Client: What surface of the target does the binder cover?

Consultant: A patch of loops with exposed aromatic side chains, and a neighboring strand, on a PE PGRS family protein from the Mycobacterium tuberculosis complex. The structures and binding changes here are all computed, not measured.

Client: The target, possibly a single domain, is: MAVNPGGNIYVTNQGSNTVSVIDPATNTVTGSITDGNGPSGVAVSPVTGLVFVTNFDSNTVSVIDPNTNTVTGSIPVGTGAYGVAVNPGGNIYVTNQFSNTVSVIDPATNTVTGSPITVGTAPTGVAVNPVTGEVYVTNFAGDTVSVIS

My starting 89-residue minibinder is: VREIPAPLPPEGKFLSDVKEEIRQQLEDFSDEISEEDREELERAENFEEFDRIMERIIEGMSEEKRKKAEMMREQFRIAVEKYEARLAQ

Computed backbone of the complex, before any changes:
Amino acid sequence: MAVNPGGNIYVTNQGSNTVSVIDPATNTVTGSITDGNGPSGVAVSPVTGLVFVTNFDSNTVSVIDPNTNTVTGSIPVGTGAYGVAVNPGGNIYVTNQFSNTVSVIDPATNTVTGSPITVGTAPTGVAVNPVTGEVYVTNFAGDTVSVIS
Amino acid sequence: VREIPAPLPPEGKFLSDVKEEIRQQLEDFSDEISEEDREELERAENFEEFDRIMERIIEGMSEEKRKKAEMMREQFRIAVEKYEARLAQ
Repeated sequence: MAVNPGGNIYVTNQGSNTVSVIDPATNTVTGSITDGNGPSGVAVSPVTGLVFVTNFDSNTVSVIDPNTNTVTGSIPVGTGAYGVAVNPGGNIYVTNQFSNTVSVIDPATNTVTGSPITVGTAPTGVAVNPVTGEVYVTNFAGDTVSVIS
Repeated sequence: VREIPAPLPPEGKFLSDVKEEIRQQLEDFSDEISEEDREELERAENFEEFDRIMERIIEGMSEEKRKKAEMMREQFRIAVEKYEARLAQ
């Protein structure tokens, strides 16, 4: 689930391969977006309003245009794309659970920039401290948290 | 990249966390896993029972889905092994 401040709420539905759109003014579902296989994580850029959805089975990140609520891009990442977080004004970070890496997406191009960052085993959760820019990754099978500076 | 150790949860919470994580990931395979299988996984009382049920479910999957499901199972087996090693310290 991800919220754009002042905008719609996006909820992934893994079983149906869709993303539900919720209007926060009414708390009702107003749309359904067909997505890639296995939508898992969702994050919204507070700068652009673009919505990024990880597709666990497809190994991609979908880009959703908040004005049309349609998928406008598909970004190949590592194997088992699970968590996603946006650094406001900065990059987007995606955990690749089966590759044990984090992909970094440049929001100016919506492409992966640089080599995947090696983290612990089975990274699933990811969060960004917007003040420091540090990225925190939970490594489920590694029993650790990785910190990316 | 720095690594920070995670806290060691009580065994009941660890099993519950494993079940919830697997439940979320299994939604990708919803057309190949029956409601009865999902209920059986939820009722598992320990990881050995959980893993046996997982093995049976994965054996029934199409080849396309089996490889990713086996990778998921292996990661959770590693998590259990590391957890048990920490308990023994």

How do they meet?

Consultant: The binder's N-terminal strand pairs with the target's Val145 and Val147, while its first and fourth helices cover the target's Phe56, Tyr82, Phe98 and Phe140. Each variant is compared with the parent, the best design so far.

Client: Can I order Glu21Ala, Gln24Glu and Phe76Ala without worrying about losing binding?

Consultant: Yes, predicted binding holds steady. The first-helix edits remove hydrogen bonds to the target's Tyr82. In the fourth helix, Ala76 loses the target's Phe140, which Ala21 now touches. The old contacts appear dispensable or compensated, and the parent stays.

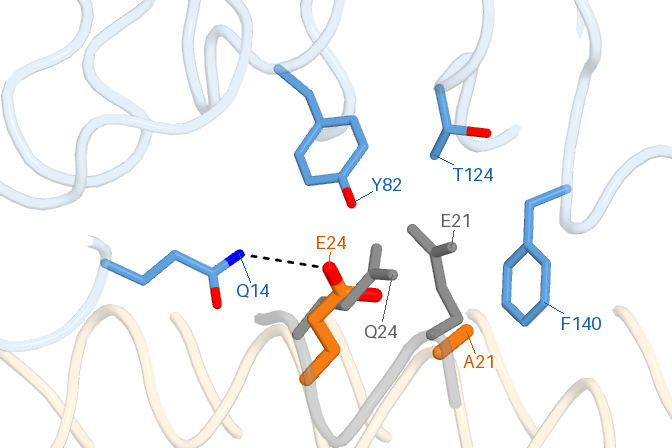
Glu21Ala and Gln24Glu near the target's Tyr82 and Phe140, with old side chains gray, new ones orange and target residues blue. Each close-up shows one of several predicted models, with close polar atoms joined by dashes; only those that persist from model to model count as bonds in the text.

Client: Does Ala6Arg help or hurt?

Consultant: Neither, by prediction. This loop residue keeps its backbone hydrogen bond to the target's Asp143, and the longer side chain also reaches Thr144 and Val145. Extra reach alone seems insufficient, so the edit is dropped.

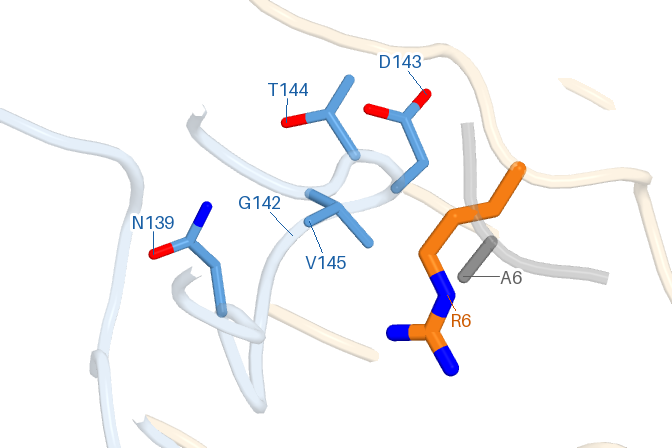
Ala6Arg beside the target's Asp143, Thr144 and Val145.

Client: True or false: Glu3Lys, Gln25Met and Ala79Lys would cost the binder some binding.

Consultant: False; the model retains binding. In the strand, Lys3 gives up hydrogen bonds to the target's Asn139, Thr144 and Ser146. First-helix Met25 replaces a hydrogen bond to the target's Gln97 with packing, and fourth-helix Lys79 bonds to the target's Phe140 backbone. Gains and losses may cancel; the parent stands.

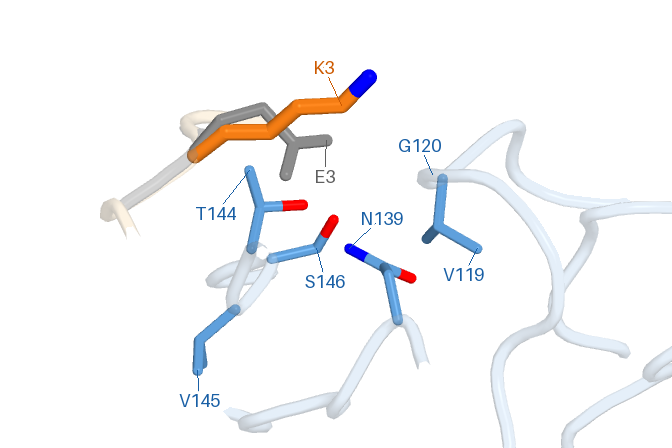
Glu3Lys near the target's Asn139, Thr144 and Ser146.

Client: How would Gln25Pro, Met71Arg and Ile78Glu change engagement with the target?

Consultant: They are predicted to weaken it and are discarded. No reliable bound arrangement emerges, so the new contacts are unknown. Proline may distort the first helix, while the other edits put charges where the fourth helix had nonpolar contact with the target's Phe98 and Ala141.

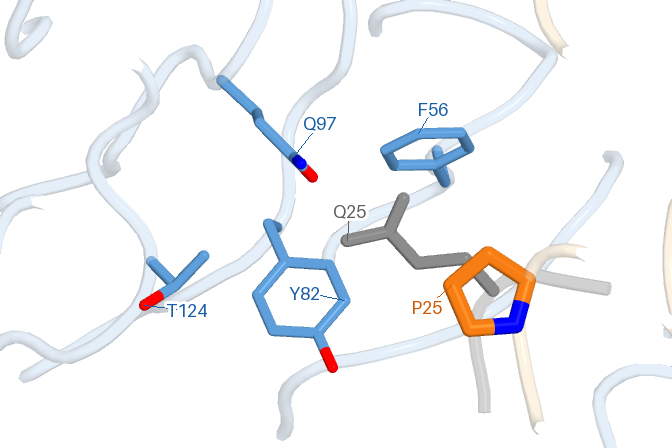
Gln25Pro with the target's Tyr82 and Gln97.

Client: Can I order Val1Leu, Gln25Phe and Met72Arg without risking binding?

Consultant: No, predicted binding drops, and the model cannot place this binder with confidence. In the parent, which stays, these residues lie against the target's Ser146, Tyr82 and Phe98, respectively. Replacing a methionine on Phe98 with arginine is again a suspect, though never tested alone.

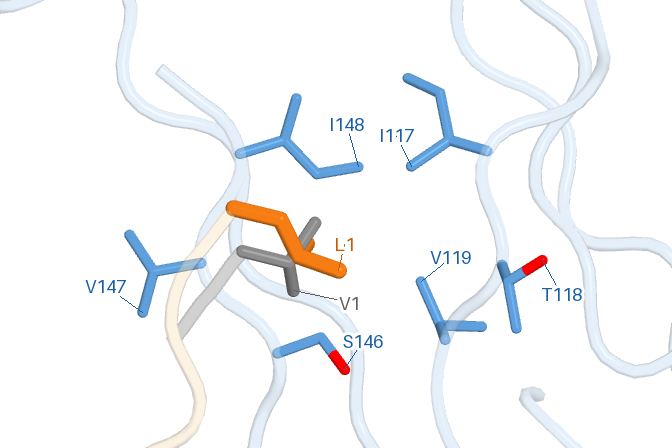
Val1Leu near the target's Ser146, Val147 and Ile148.

Client: Does Glu27Ser help or hurt?

Consultant: Neither, in the prediction. This first-helix residue still rests on the target's Gln14, and its hydroxyl group could explain a new hydrogen bond there. That bond brings no clear benefit, so Glu27 stays.

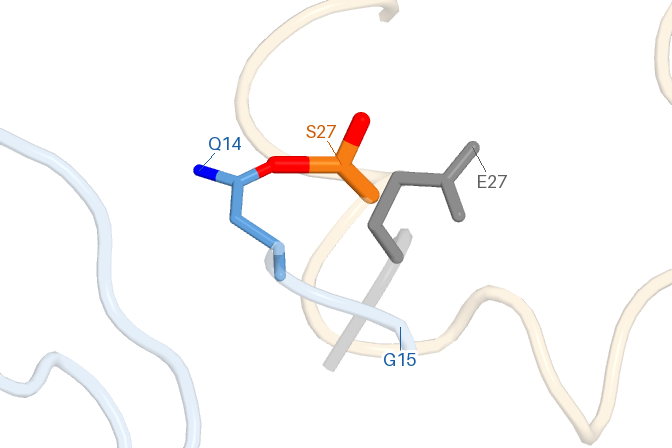
Glu27Ser beside the target's Gln14 and Gly15.

Client: True or false: Ala6Leu, Gln75Asn and Ala79Lys would cost some binding.

Consultant: False; predicted binding improves, making this the parent. Leu6 extends its packing to the target's Thr144 and Val145. Shorter Asn75, in the fourth helix, releases the target's Gln97 and Phe98 but keeps Ala122. Lys79 bonds to the target's Phe140 backbone and forms a salt bridge with Asp143. That bridge was absent from the earlier Lys79 variant and may contribute, but the edits share the credit.

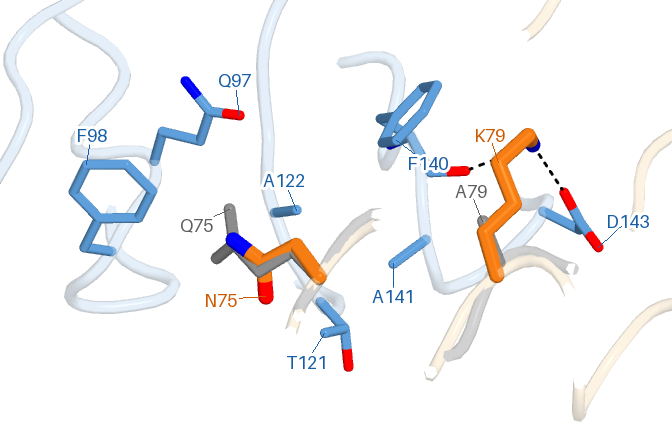
Gln75Asn and Ala79Lys near the target's Gln97, Ala122, Phe140 and Asp143.

Client: How would Leu6Met, Glu21Asn and Tyr83Trp change engagement?

Consultant: They leave modelled engagement about the same and are not kept. Met6 preserves the backbone bond to the target's Asp143 but loses Val145. Asn21 lies on the target's Phe140 as glutamate did, and fourth-helix Trp83, like tyrosine, only grazes Asp143. These positions appear to allow some variety.

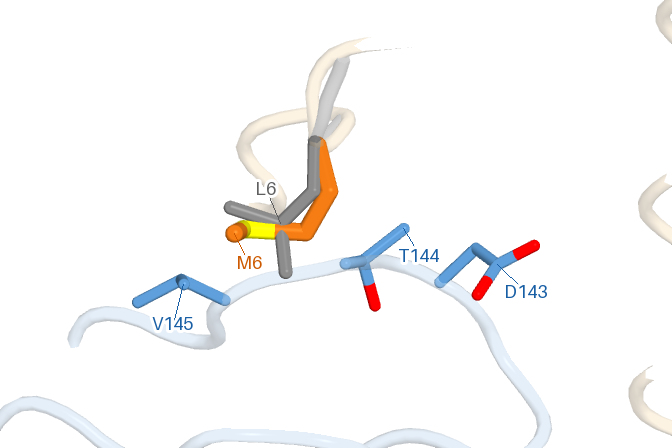
Leu6Met beside the target's Asp143, Thr144 and Val145.

Client: Can I order Glu3Asn without losing binding?

Consultant: Yes, binding is expected to hold, though the parent stays. Asparagine keeps the hydrogen bond to the target's Ser146 and loses those to Asn139 and Thr144. As with Lys3, this suggests the strand depends more on backbone pairing than on this side chain.

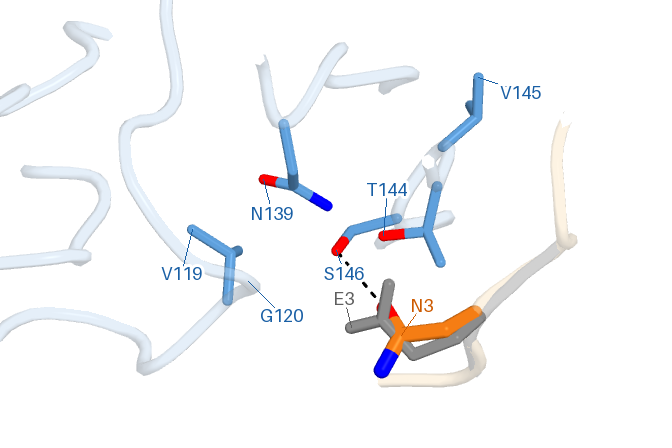
Glu3Asn near the target's Asn139, Thr144 and Ser146.

Client: Does Leu6Pro help or hurt?

Consultant: It hurts predicted binding, so Leu6 stays. The backbone hydrogen bond to the target's Asp143 disappears, along with packing on Thr144 and Val145. Proline has no backbone amide hydrogen to donate. Alanine, arginine, leucine and methionine all made that bond, so its loss is the likely cause.

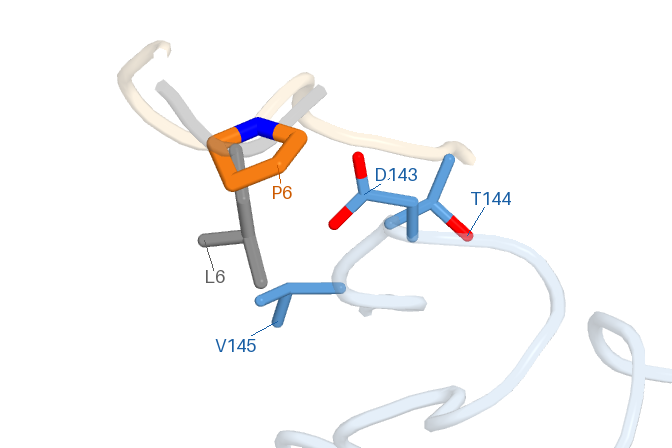
Leu6Pro beside the target's Asp143, Thr144 and Val145.

Client: True or false: Asp28Asn would cost some binding.

Consultant: False; it gains predicted binding and joins the parent. This first-helix residue still lies on the target's Phe56 and now hydrogen-bonds to Gln14, including through backbone. A neutral amide can donate hydrogen bonds as well as accept them, and is probably easier to bury beside an aromatic ring than a carboxylate.

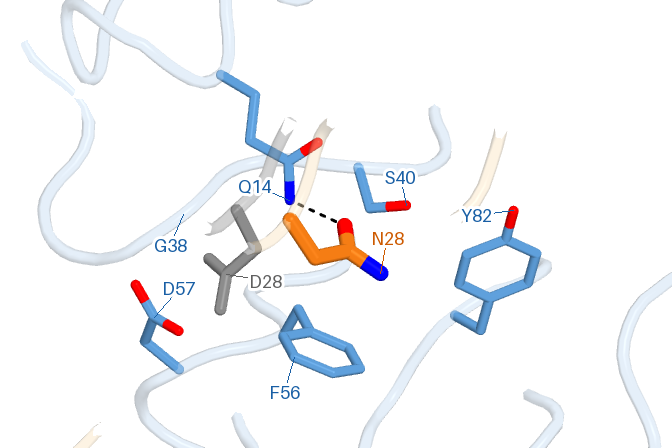
Asp28Asn among the target's Gln14, Ser40, Phe56 and Tyr82.

Client: How would Gln24Glu alone change engagement?

Consultant: It leaves predicted engagement unchanged and is not kept. In this parent, either side chain merely brushes the target's Tyr82, so the added charge probably has little to act on.

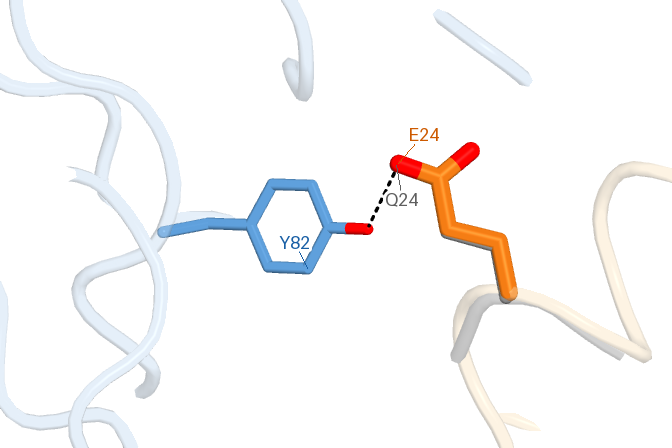
Gln24Glu near the target's Tyr82.

Client: Can I order Gln25Pro, Gly60Arg and Lys65Asn without risking binding?

Consultant: No, the model expects a drop, and the parent stays. Pro25 touches the target's Tyr82 but loses the hydrogen bond to Gln97. Fourth-helix Asn65 gives up a salt bridge to the target's Asp57. Position 60, in the third helix, has no lasting target contact either way. The lost bridge and a proline within a helix are both plausible causes.

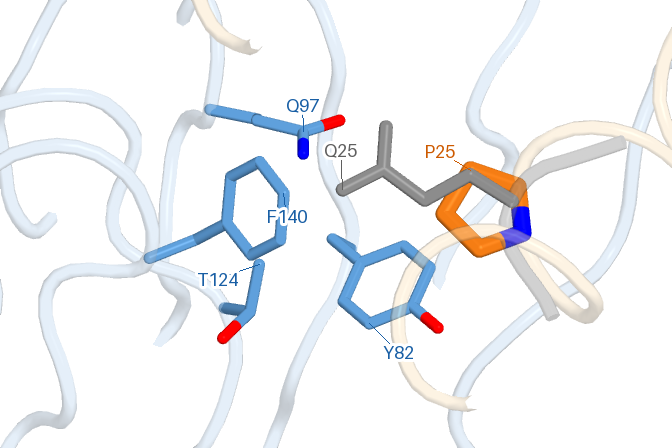
Gln25Pro near the target's Tyr82, Gln97 and Phe140.

Client: Do Val18Thr, Glu64Lys and Lys82Arg help or hurt?

Consultant: They help predicted binding greatly, and this becomes the parent. First-helix Thr18 meets the target's Phe140, which valine had stopped touching. In the fourth helix, Arg82 trades packing on the target's Gly142 and Asp143 for a hydrogen bond to Thr121, while position 64 stays off the interface. The binder's Ile22 also reaches Phe140, and its Asn28 gains the target's Ser40 and Tyr82. The first helix may be better seated, but no single edit can be credited.

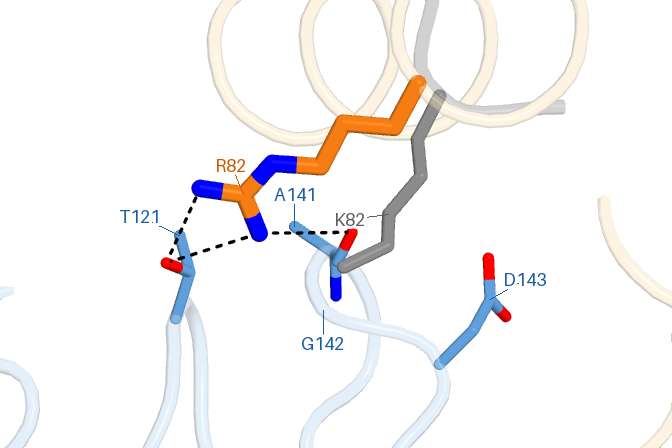
Lys82Arg near the target's Thr121, Gly142 and Asp143.

Client: True or false: Glu3Asp, Leu6Ala and Glu27Pro would cost some binding.

Consultant: True, the predicted loss is large, and none is kept. Asp3 bonds to the target's Ser146, where glutamate had only slight contact. Ala6 keeps its backbone bond but loses the target's Thr144 and Val145. Pro27 rests on the target's Gln14, while neighboring Asn28 loses the target's Tyr82. Since serine was tolerated at 27, proline may be disturbing the helix, though the smaller residue at 6 could contribute.

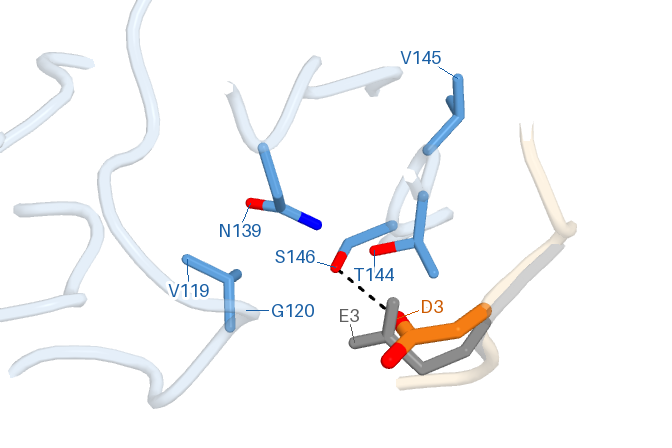
Glu3Asp near the target's Thr144 and Ser146.

Client: How would Ile78Val, Lys79Leu and Arg86Glu change engagement?

Consultant: They weaken it sharply in the prediction, so the parent stays. All sit in the fourth helix. Val78 touches the target's Ala141. Leu79 still lies on the target's Phe140 and Ala141, but cannot make lysine's hydrogen bond or salt bridge. Glu86 loses arginine's faint contact with the target's Asp143. Making this end of the helix more negative probably suits that aspartate poorly.

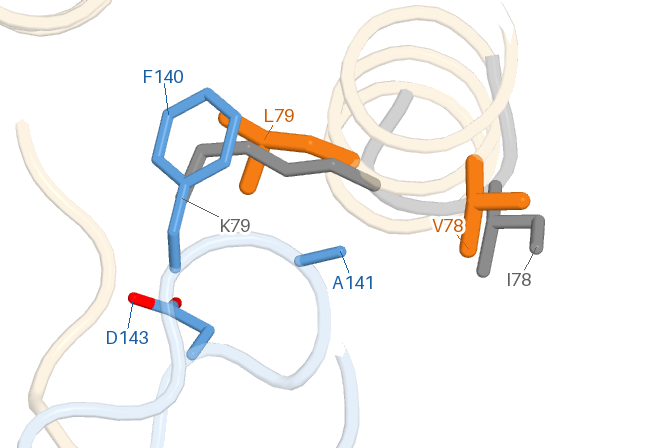
Lys79Leu and Ile78Val near the target's Phe140, Ala141 and Asp143.

Client: Can I order Phe29Leu, Asp31Ile and Lys79Phe without losing binding?

Consultant: No, predicted binding falls steeply, and these are dropped. In the first helix, Leu29 keeps contact with the target's Phe56, Ile31 leaves Gly15, and nearby Asn28 loses hydrogen bonds to the target's Gln14 and Ser40. Phe79 spreads from the target's Phe140 to Asp143 without lysine's polar bonds. Packing seems a poor substitute for them, although the first-helix changes could also be responsible.

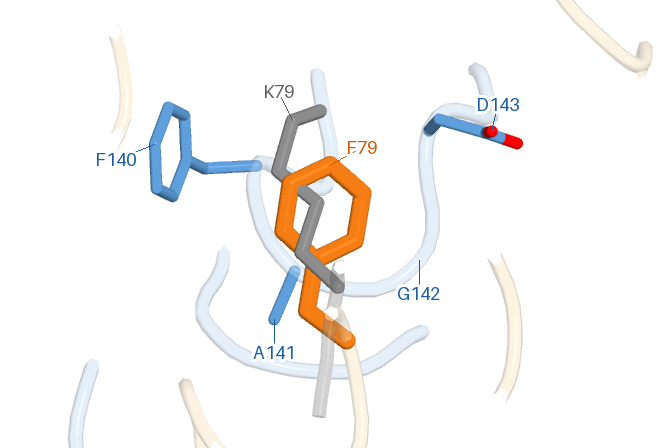
Lys79Phe against the target's Phe140, Ala141, Gly142 and Asp143.

Client: Which design comes out best overall?

Consultant: The one carrying Ala6Leu, Val18Thr, Asp28Asn, Glu64Lys, Gln75Asn, Ala79Lys and Lys82Arg. It is predicted to bind far better than the starting design, with a confidently modelled interface.

Its sequence is: VREIPLPLPPEGKFLSDTKEEIRQQLENFSDEISEEDREELERAENFEEFDRIMERIIEGMSEKKRKKAEMMRENFRIKVERYEARLAQ

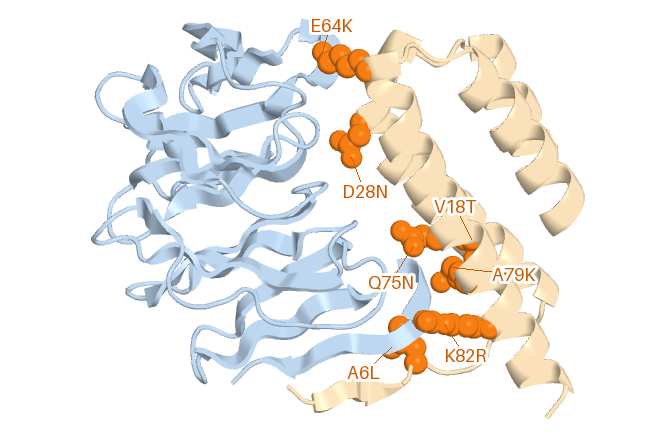
The whole final complex, with the target pale blue, the binder pale orange and side chains that differ from the start as orange spheres.

Client: What does this target want from a binder?

Consultant: The predictions favor backbone pairing from binder positions 2, 4 and 6 to the target's Val147, Val145 and Asp143, with more freedom in the side chains at 3 and 6. They favor covering the target's aromatic rings: Phe140 with the binder's Thr18, Glu21 and Ile22, Phe56 with its Asn28 and Phe29, and Phe98 with its Met71 and Met72.

The clearest single gain is a neutral amide at 28. The best design also places the binder's Lys65 and Lys68 by the target's Asp57, its Lys79 by Asp143 and the Phe140 backbone, and its Arg82 by Thr121, though none of these is tested alone.

The predictions argue against proline at 6. From combined edits only, they also caution against proline at 25 or 27, arginine at 71 or 72, and a nonpolar replacement for Lys79.